A Helical Minibinder for a Bacterial DinB Family Protein: Substitutions at the Interface

Target, a DinB family protein from Bacteria (possibly one domain of it): MTTDPETLRIRSYLQSQAAEKSVEDLIARVEEGMKELAEAALAINPGARTTVPRGETWSPEDCLRHATGSDIHCARQILHVACTGELPGGEEQAPAGTFEEMLASHREALDSLYVHVREAGAGAFLDVKWEHPFFGELNWREWLLFLRIHAKDHARQLAAMAGSS
Starting design, a 71-residue minibinder: RDEFFKSLTISGLKHLSIEDLYYKYEWVLRNSPPGDPAAQAMLAAIERTIAEKFRAFAEIIGESDEEFRRQ

Predicted structure:
Amino acid sequence: MTTDPETLRIRSYLQSQAAEKSVEDLIARVEEGMKELAEAALAINPGARTTVPRGETWSPEDCLRHATGSDIHCARQILHVACTGELPGGEEQAPAGTFEEMLASHREALDSLYVHVREAGAGAFLDVKWEHPFFGELNWREWLLFLRIHAKDHARQLAAMAGSS
Amino acid sequence: RDEFFKSLTISGLKHLSIEDLYYKYEWVLRNSPPGDPAAQAMLAAIERTIAEKFRAFAEIIGESDEEFRRQ
Repeated sequence: MTTDPETLRIRSYLQSQAAEKSVEDLIARVEEGMKELAEAALAINPGARTTVPRGETWSPEDCLRHATGSDIHCARQILHVACTGELPGGEEQAPAGTFEEMLASHREALDSLYVHVREAGAGAFLDVKWEHPFFGELNWREWLLFLRIHAKDHARQLAAMAGSS
Repeated sequence: RDEFFKSLTISGLKHLSIEDLYYKYEWVLRNSPPGDPAAQAMLAAIERTIAEKFRAFAEIIGESDEEFRRQ
């Protein structure tokens, strides 16, 4: 698969903004996206959450479970690198339960991430990088900023599902 | 996991992360006969979906970063 031209622009953005912004500024940007995700999820009528919309293959529940599972996994990796300087490992584990339970697990992982990256400090272990599937090797600050983009992308997916149900 | 990707249709691709889209792409390559028309259609659809996601990411960034949008 060939590299999309937008990949390079986005990678450069992640690198430059993560280098320029404080940890608090990065957290604020991530939180803006994560609140949008949670709002989009909760806007879906409870009765529609487990129903696959016409023309789709996933229910809103499937979408949210995938999105929160990915976020929780990334949050654990970022936390691990920021705190220890070791390359991350582990496998993605999707959260169980209802919309509210998935969002609670998601919130717990994010809050833990924020506490730990604040404690680690802006300069901790920035020489440690690991492969993003699309943007190449990123350090933990660049990965942290990416979570905003990831959250808003999934928020838009959930909003679209609400409109087509 | 493999059963999920086997049953996933083209309309379902938009719900996957780009990471899972790459996994599905490789899965189709490994598990389809050479030249199978359905497999070729799925591979093309995955490529289009990945490109659409990168454009969506750029739009998200550009909403909050005017300099990025102008580039």

The site on the target combines several surfaces. One loop offers Glu56, Thr57 and Trp58, with His66 nearby. Another stretch supplies His132, Pro133, Phe134 and Phe135. Helices contribute the greasy Ile10 and Ile149, the aromatic Tyr13, and the charged Arg9, Lys152, Asp153 and Arg156. In the starting design, binder helix 2 meets the Glu56 loop, helix 3 lies near His66 and Phe134, and the long helix 4 runs from Met1 to Arg156. Helix 5 ends the chain beside Arg9 and Tyr13.

Both the structures and the binding outcomes here are computed from modelled interfaces, not measured. Each design below changes the template, meaning the best design so far, which at first is the starting design.

Problem: In the binder, serine 17 to isoleucine (a loop), isoleucine 60 to phenylalanine (helix 4) and glutamine 71 to phenylalanine (the chain end) are combined. Do three greasier side chains help?

Solution: Predicted affinity is about unchanged, so the template stays. Ser17 loses its backbone hydrogen bond to target His66, and Ile17 finds no lasting partner. Phe60 still covers Lys152, Asp153 and Arg156, as Ile60 did. Phe71 gains Ser12, Tyr13, Ser16 and a backbone hydrogen bond to Arg9. The binder also shifts, costing Phe4 its contact with Trp58. Gains and losses may roughly cancel.

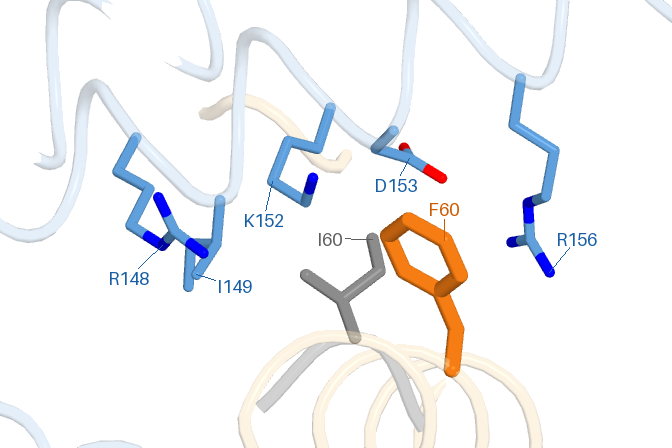
Isoleucine 60 to phenylalanine, old side chain gray and new one orange, with target Arg148, Ile149, Lys152, Asp153 and Arg156 in blue. These views use one predicted model apiece and draw its polar contacts as dashes; the text follows the consensus of the predictions, so the two can differ.

Problem: Three helix 4 substitutions come together: glutamate 47 to tryptophan, alanine 56 to glutamate and isoleucine 60 to glutamine. Can this helix take them?

Solution: The set is predicted to impair binding, and the template is kept. No reliable model of the new complex emerges, so only the old contacts can guide us. Ile60 packs against target Lys152, Asp153 and Arg156, while Glu47 and Ala56 make only marginal contact. Polar Gln60 probably covers that surface less well than a greasy side chain.

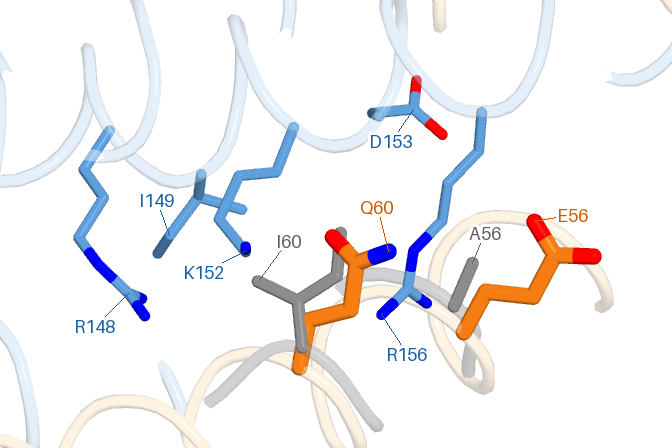
Isoleucine 60 to glutamine and alanine 56 to glutamate, laid onto the earlier design's pose, with target Arg148, Ile149, Lys152, Asp153 and Arg156.

Problem: Leucine 8 to tryptophan (a loop), histidine 15 to aspartate (helix 2) and isoleucine 18 to valine (helix 3) alter the side of the binder facing the Trp58 loop. What follows?

Solution: This design is predicted to bind more weakly than the template, which carries on. Its complex is not modelled with confidence. In the template, His15 hydrogen-bonds to target Glu56 and packs on Trp58 and Met161. Asp15 would bring a negative charge toward Glu56, a likely source of repulsion, though the other two changes may contribute.

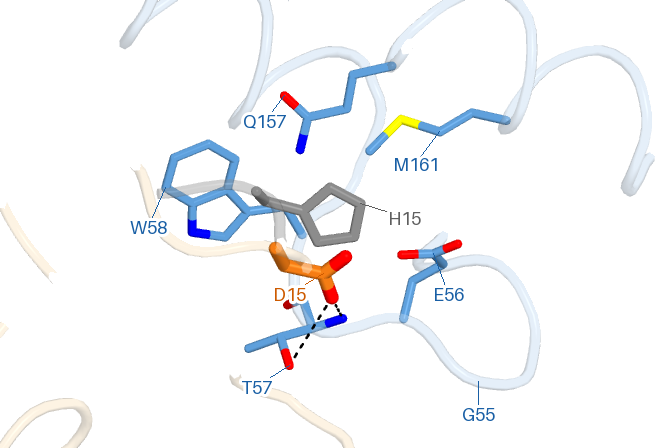
Histidine 15 to aspartate, with target Gly55, Glu56, Thr57, Trp58, Gln157 and Met161.

Problem: Phenylalanine 4 to isoleucine (helix 1) joins isoleucine 50 to phenylalanine and isoleucine 60 to arginine (both helix 4). Does the trade of shapes and charge pay?

Solution: Predicted affinity is lower, and the template is unchanged. Again the new contacts cannot be modelled reliably. The old ones are Phe4 on target Trp58, Ile50 on Met1, and Ile60 on Lys152, Asp153 and Arg156. Arg60 would place positive charge near two positive target residues, which may outweigh any attraction to Asp153.

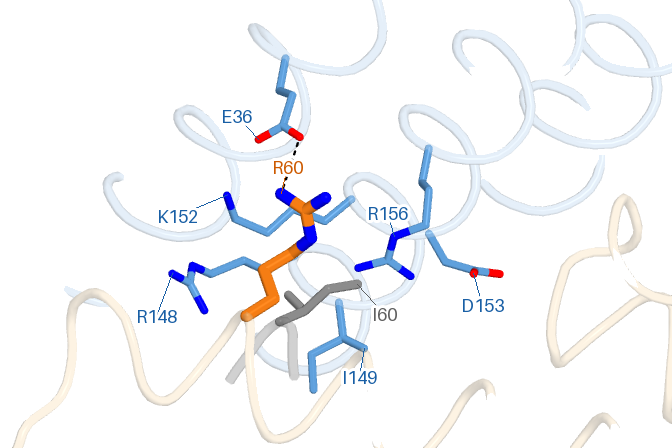
Isoleucine 60 to arginine, with target Glu36, Arg148, Ile149, Lys152, Asp153 and Arg156.

Problem: Leucine 8 to phenylalanine (a loop), aspartate 20 to glutamate (helix 3) and alanine 56 to arginine (helix 4) are made together. Is a longer acid as good at position 20?

Solution: Binding is predicted to be weaker, so this set is dropped. Asp20 hydrogen-bonds to and packs on target His66, whereas Leu8 and Ala56 have only slight contact with the target. Without a dependable model of the new complex, the contacts do not show which substitution is responsible.

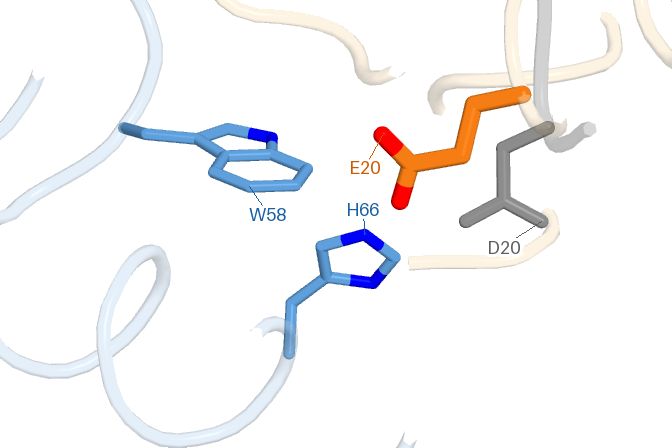
Aspartate 20 to glutamate, with target Trp58 and His66.

Problem: Two charged residues on helix 4 change: lysine 53 to aspartate and glutamate 63 to alanine. How much do these charges matter?

Solution: The pair is predicted to impair binding, and the template remains. Lys53 forms a salt bridge with target Asp153, and Glu63 forms one with Arg156. Asp53 would set acid against acid, while Ala63 has no charge to offer Arg156. Losing these pairings plausibly explains the drop, although the new complex lacks a confident model.

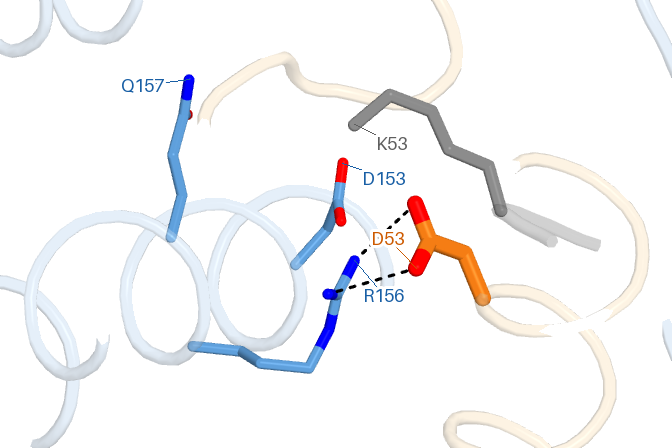
Lysine 53 to aspartate, with target Asp153, Arg156 and Gln157.

Problem: Isoleucine 18 to valine (helix 3) is combined with phenylalanine 54 to lysine and phenylalanine 57 to tyrosine (helix 4). Can polar groups enter this greasy stretch?

Solution: They are tolerated: predicted affinity is about level with the template, which stays in place. Val18 keeps target Phe134 and adds His132. Lys54 gives up Phe135 but gains a salt bridge with Asp4 and a hydrogen bond to Thr7. Tyr57 keeps Ile10, Ile149 and Asp153 and reaches Phe134, Phe135 and Phe146. Against this, Phe68 loses its contacts with Arg9 and His15 its hydrogen bond to Glu56, which may offset the gains.

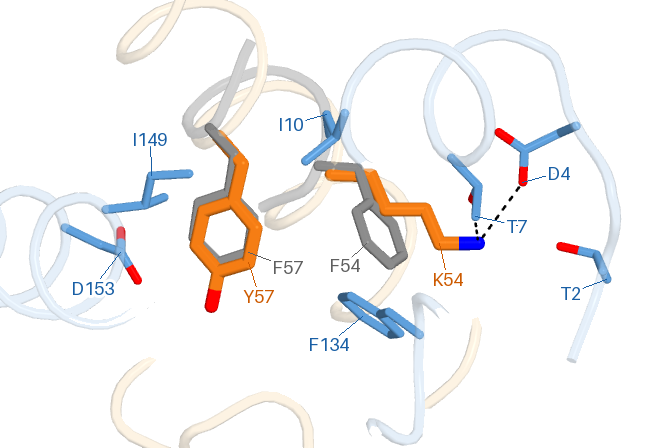
Phenylalanine 57 to tyrosine and phenylalanine 54 to lysine, with target Thr2, Asp4, Thr7, Ile10, Phe134, Ile149 and Asp153.

Problem: Phenylalanine 4 to glutamate (helix 1), glutamate 63 to asparagine (helix 4) and phenylalanine 68 to isoleucine (helix 5) are introduced at once. Are these side chains replaceable?

Solution: Not in this combination, which is predicted to bind more weakly; the template holds. Phe4 packs on target Trp58, Glu63 pairs with Arg156, and Phe68 packs on Arg9, Ile10 and Tyr13. Uncharged Asn63 cannot keep the salt bridge, a probable part of the loss. The model of the new complex is too uncertain to say more.

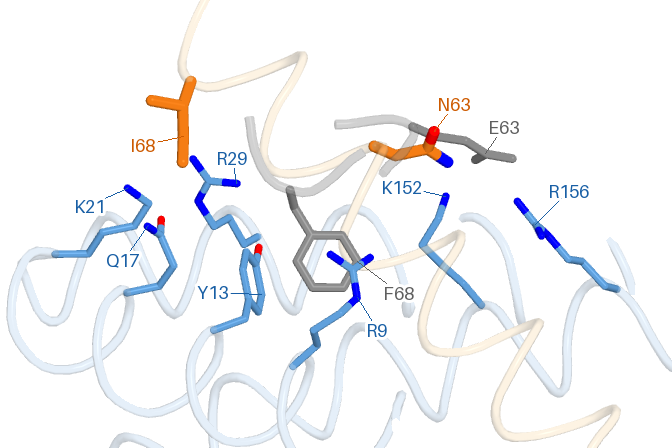
Phenylalanine 68 to isoleucine and glutamate 63 to asparagine, laid onto the earlier design's pose, with target Arg9, Tyr13, Gln17, Lys21, Arg29, Lys152 and Arg156.

Problem: Lysine 14 to glycine (helix 2), phenylalanine 68 to tyrosine (helix 5) and glutamine 71 to phenylalanine (the chain end) form the next design. Does it hold together?

Solution: Predicted affinity falls, and the template is retained. Lys14 makes a salt bridge with target Glu56, and its backbone hydrogen-bonds to Gln157. Glycine has no side chain with which to pair with Glu56, a likely cost. Tyr68 replaces a Phe that packs on Arg9, Ile10 and Tyr13, but its own contacts are not confidently modelled.

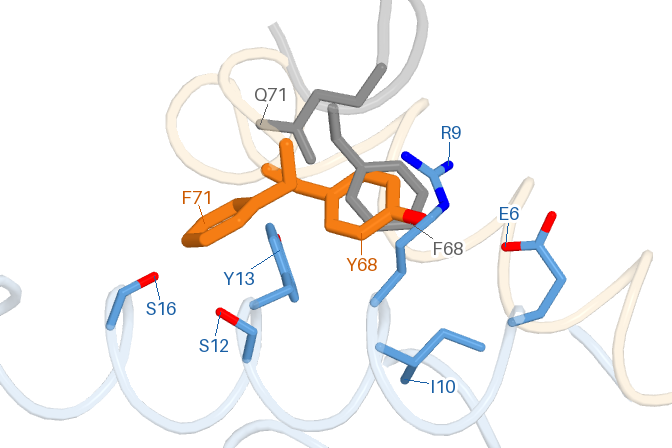
Phenylalanine 68 to tyrosine and glutamine 71 to phenylalanine, laid onto the earlier design's pose, with target Glu6, Arg9, Ile10, Ser12, Tyr13 and Ser16.

Problem: Phenylalanine 57 to arginine (helix 4), aspartate 65 to asparagine (a loop) and phenylalanine 68 to tyrosine (helix 5) are combined. Can position 57 carry a charge?

Solution: The design is predicted to bind far more weakly, leaving the template as it was. Phe57 packs on target Ile10, Ile149 and Asp153, Asp65 on Tyr13, and Phe68 on Arg9, Ile10 and Tyr13. Charged Arg57 probably suits the greasy residues poorly, though the three effects cannot be separated and the new complex is not reliably modelled.

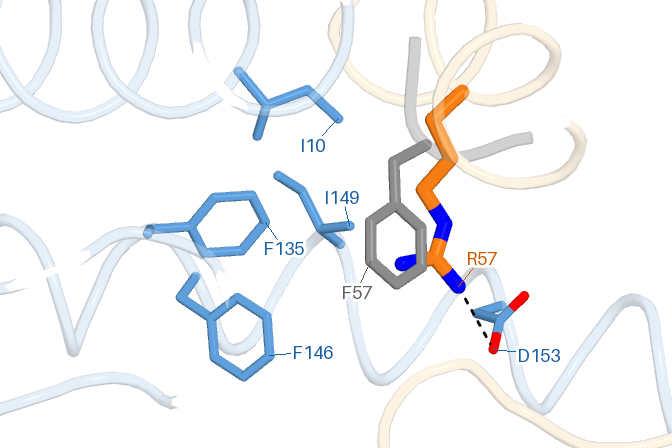
Phenylalanine 57 to arginine, with target Ile10, Phe135, Phe146, Ile149 and Asp153.

Problem: Two helix 2 residues change, glycine 12 to alanine and histidine 15 to tyrosine. What do they do beside the Trp58 loop?

Solution: Binding is predicted to be much tighter, and this design becomes the new template. Ala12 packs on target Trp58, where Gly12 made little contact. Tyr15 keeps the hydrogen bond to Glu56 and the packing on Trp58 and Met161, then adds Gln157 and hydrogen bonds to the backbone of Thr57 and Trp58. Ser11 now also meets Thr57, and Glu19 hydrogen-bonds to His132. The larger aromatic ring with its hydroxyl probably helps, but the two substitutions are not tested apart.

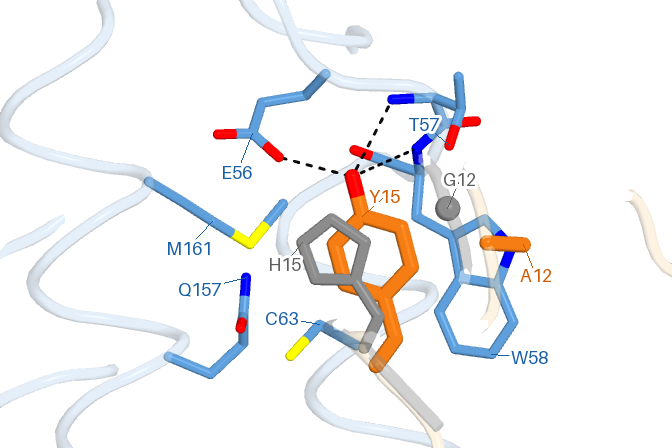
Histidine 15 to tyrosine and glycine 12 to alanine, with target Glu56, Thr57, Trp58, Cys63, Gln157 and Met161.

Problem: On helix 4, alanine 51 to arginine and glutamate 59 to glutamine are added to the new template. Can either recruit a partner?

Solution: There is little predicted change, so the template stays. Arg51 comes no closer to a firm contact with target Asp4 than Ala51 did, and neither Glu59 nor Gln59 has a steady partner. Substitutions that leave the interface nearly untouched would be expected to matter little.

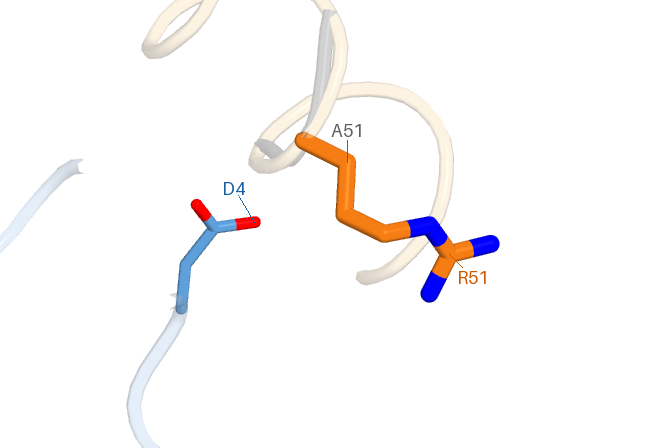
Alanine 51 to arginine, with target Asp4.

Problem: Tyrosine 23 to arginine (helix 3) joins isoleucine 50 to valine and phenylalanine 54 to leucine (helix 4). Does a new charge go well with two smaller greasy residues?

Solution: The set is predicted to improve binding and becomes the template. Tyr23 packed on target Pro133; Arg23 instead forms a salt bridge with Glu92. Val50 keeps Met1 and Phe134. Leu54 retains Asp4 and Phe135 but gives up Glu6, Ile10 and Phe134, while Phe57 gains Phe135. Some contacts with Thr57 disappear. The opposite charges of Arg23 and Glu92 offer a plausible reason, though not an isolated one.

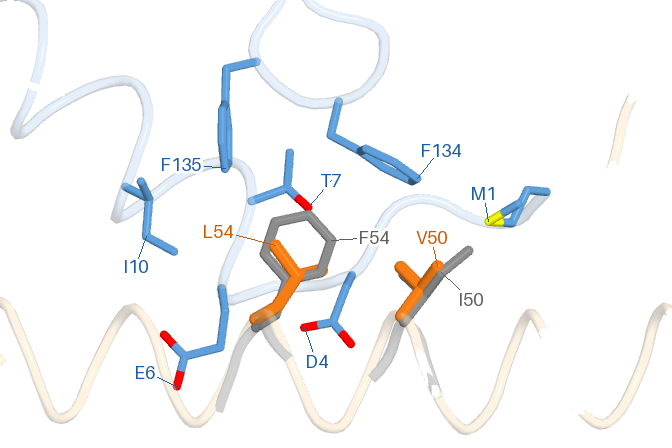
Phenylalanine 54 to leucine and isoleucine 50 to valine, with target Met1, Asp4, Glu6, Thr7, Ile10, Phe134 and Phe135.

Problem: Lysine 14 to arginine (helix 2), valine 50 to isoleucine and phenylalanine 57 to leucine (both helix 4) are all conservative swaps. Are they harmless?

Solution: Far from it: predicted affinity is much lower, and the template is kept. Arg14 preserves the salt bridge with target Glu56 and the backbone hydrogen bond to Gln157, and Ile50 still packs on Met1 and Phe134. Leu57, however, keeps only Ile149 and Asp153, losing Ile10, Phe135 and Phe146. Its smaller, non-aromatic side chain is the likeliest cause.

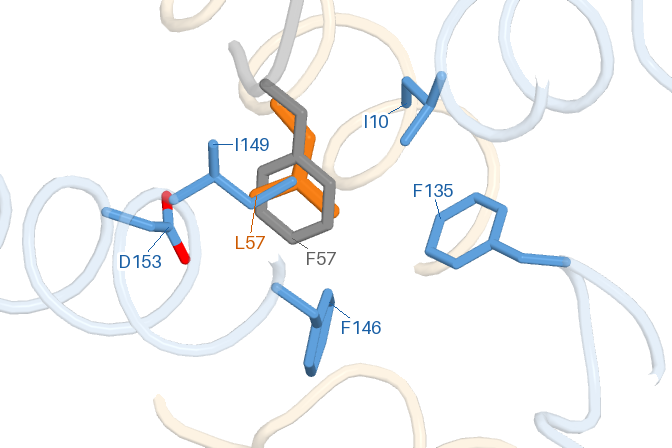
Phenylalanine 57 to leucine, with target Ile10, Phe135, Phe146, Ile149 and Asp153.

Problem: Phenylalanine 4 to tryptophan (helix 1), alanine 58 to tyrosine (helix 4) and aspartate 65 to histidine (a loop) bring in larger rings. Is bigger better here?

Solution: This design is predicted to bind far more weakly and is not carried forward. Trp4 loses the packing on target Trp58, and Tyr58 packs on Arg9 while Phe68 loses both its packing and its backbone hydrogen bond there. His65 still meets Tyr13. New contacts, such as Leu8 on Trp58, do not compensate. The bulk of Tyr58 may displace Phe68 from Arg9.

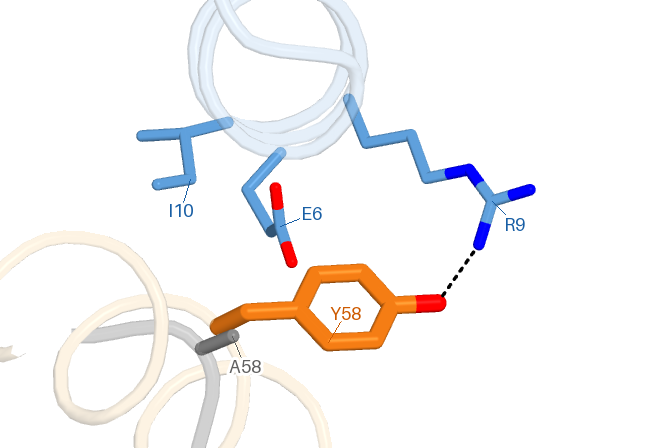
Alanine 58 to tyrosine, with target Glu6, Arg9 and Ile10.

Problem: Arginine 55 to isoleucine and phenylalanine 57 to arginine (helix 4) are paired with aspartate 65 to serine (a loop). How does the interface respond?

Solution: A large loss of affinity is predicted, and the template stands. Phe57 packs on target Ile10, Phe135, Phe146, Ile149 and Asp153, and Asp65 on Tyr13; Arg55 only grazes Glu6. Putting a charge among so many greasy residues is a likely penalty, although no trustworthy model shows where Arg57 goes.

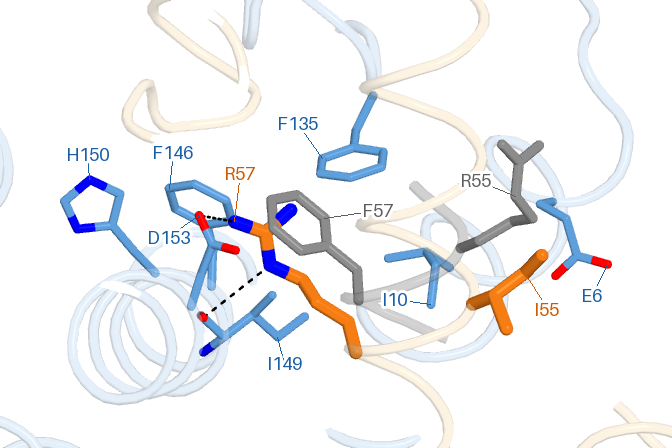
Phenylalanine 57 to arginine and arginine 55 to isoleucine, with target Glu6, Ile10, Phe135, Phe146, Ile149, His150 and Asp153.

Problem: Lysine 14 to arginine (helix 2), glutamate 19 to leucine (helix 3) and phenylalanine 68 to alanine (helix 5) are combined. Which contacts survive?

Solution: Predicted affinity is lower, so the template is unchanged. Arg14 keeps its contacts with target Glu56 and Gln157 and adds the backbone of Gly55. Leu19 retains His132, Pro133 and Phe146 and gains Trp143, but loses the hydrogen bond to His132. Ala68 has no steady contact, where Phe68 had Arg9, Ile10 and Tyr13. Its small side chain probably accounts for much of the loss.

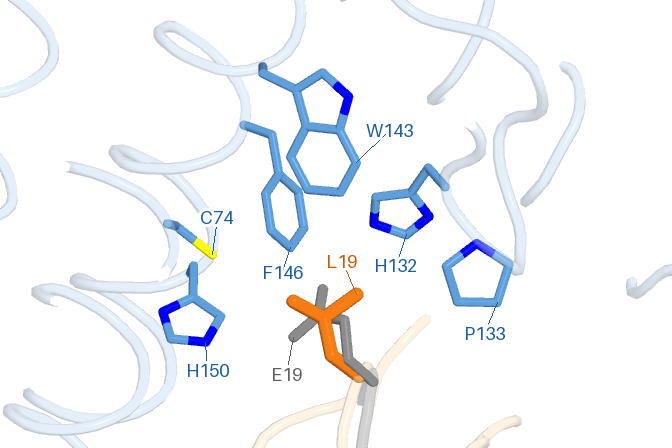
Glutamate 19 to leucine, with target Cys74, His132, Pro133, Trp143, Phe146 and His150.

The best design overall is the current template, predicted to bind far more tightly than the starting design. It carries alanine 12, tyrosine 15, arginine 23, valine 50 and leucine 54.

Final design: RDEFFKSLTISALKYLSIEDLYRKYEWVLRNSPPGDPAAQAMLAAIERTVAEKLRAFAEIIGESDEEFRRQ

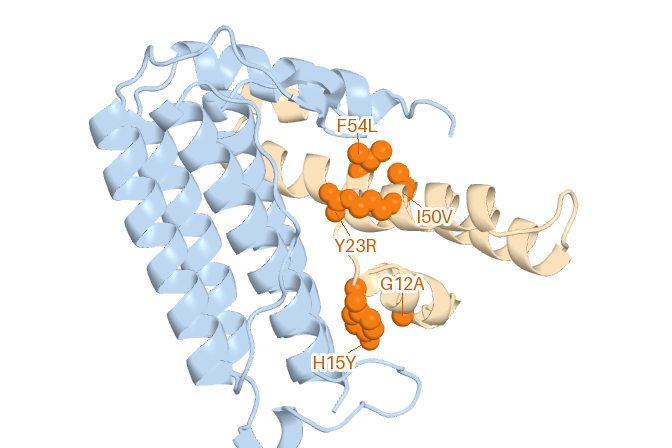
The whole final complex, target pale blue and binder pale orange, with side chains that differ from the start shown as orange spheres.

What does this target want from a binder? The predictions favor an aromatic residue at position 57, against target Ile10, Phe135, Phe146 and Ile149: tyrosine is tolerated there, while sets containing leucine or arginine fall sharply. Position 60 favors a greasy side chain over glutamine or arginine. Phenylalanine is also the safest choice at position 4, facing Trp58, and at 68, facing Arg9, Ile10 and Tyr13, since every set that replaces either one fares worse.

Beside the Glu56 loop, tyrosine at 15 with alanine at 12 is favored, and aspartate at 15 is best avoided. Charges should oppose their neighbors: a positive residue at 14 for Glu56, arginine at 23 for Glu92, lysine at 53 for Asp153 and glutamate at 63 for Arg156. Aspartate at 20, facing His66, and at 65, facing Tyr13, also seems worth keeping. Position 54 accepts leucine or even lysine, and valine suits 50. Because most substitutions arrive in groups, these are leanings rather than proofs, and the ones to test singly come first at positions 15, 23 and 57.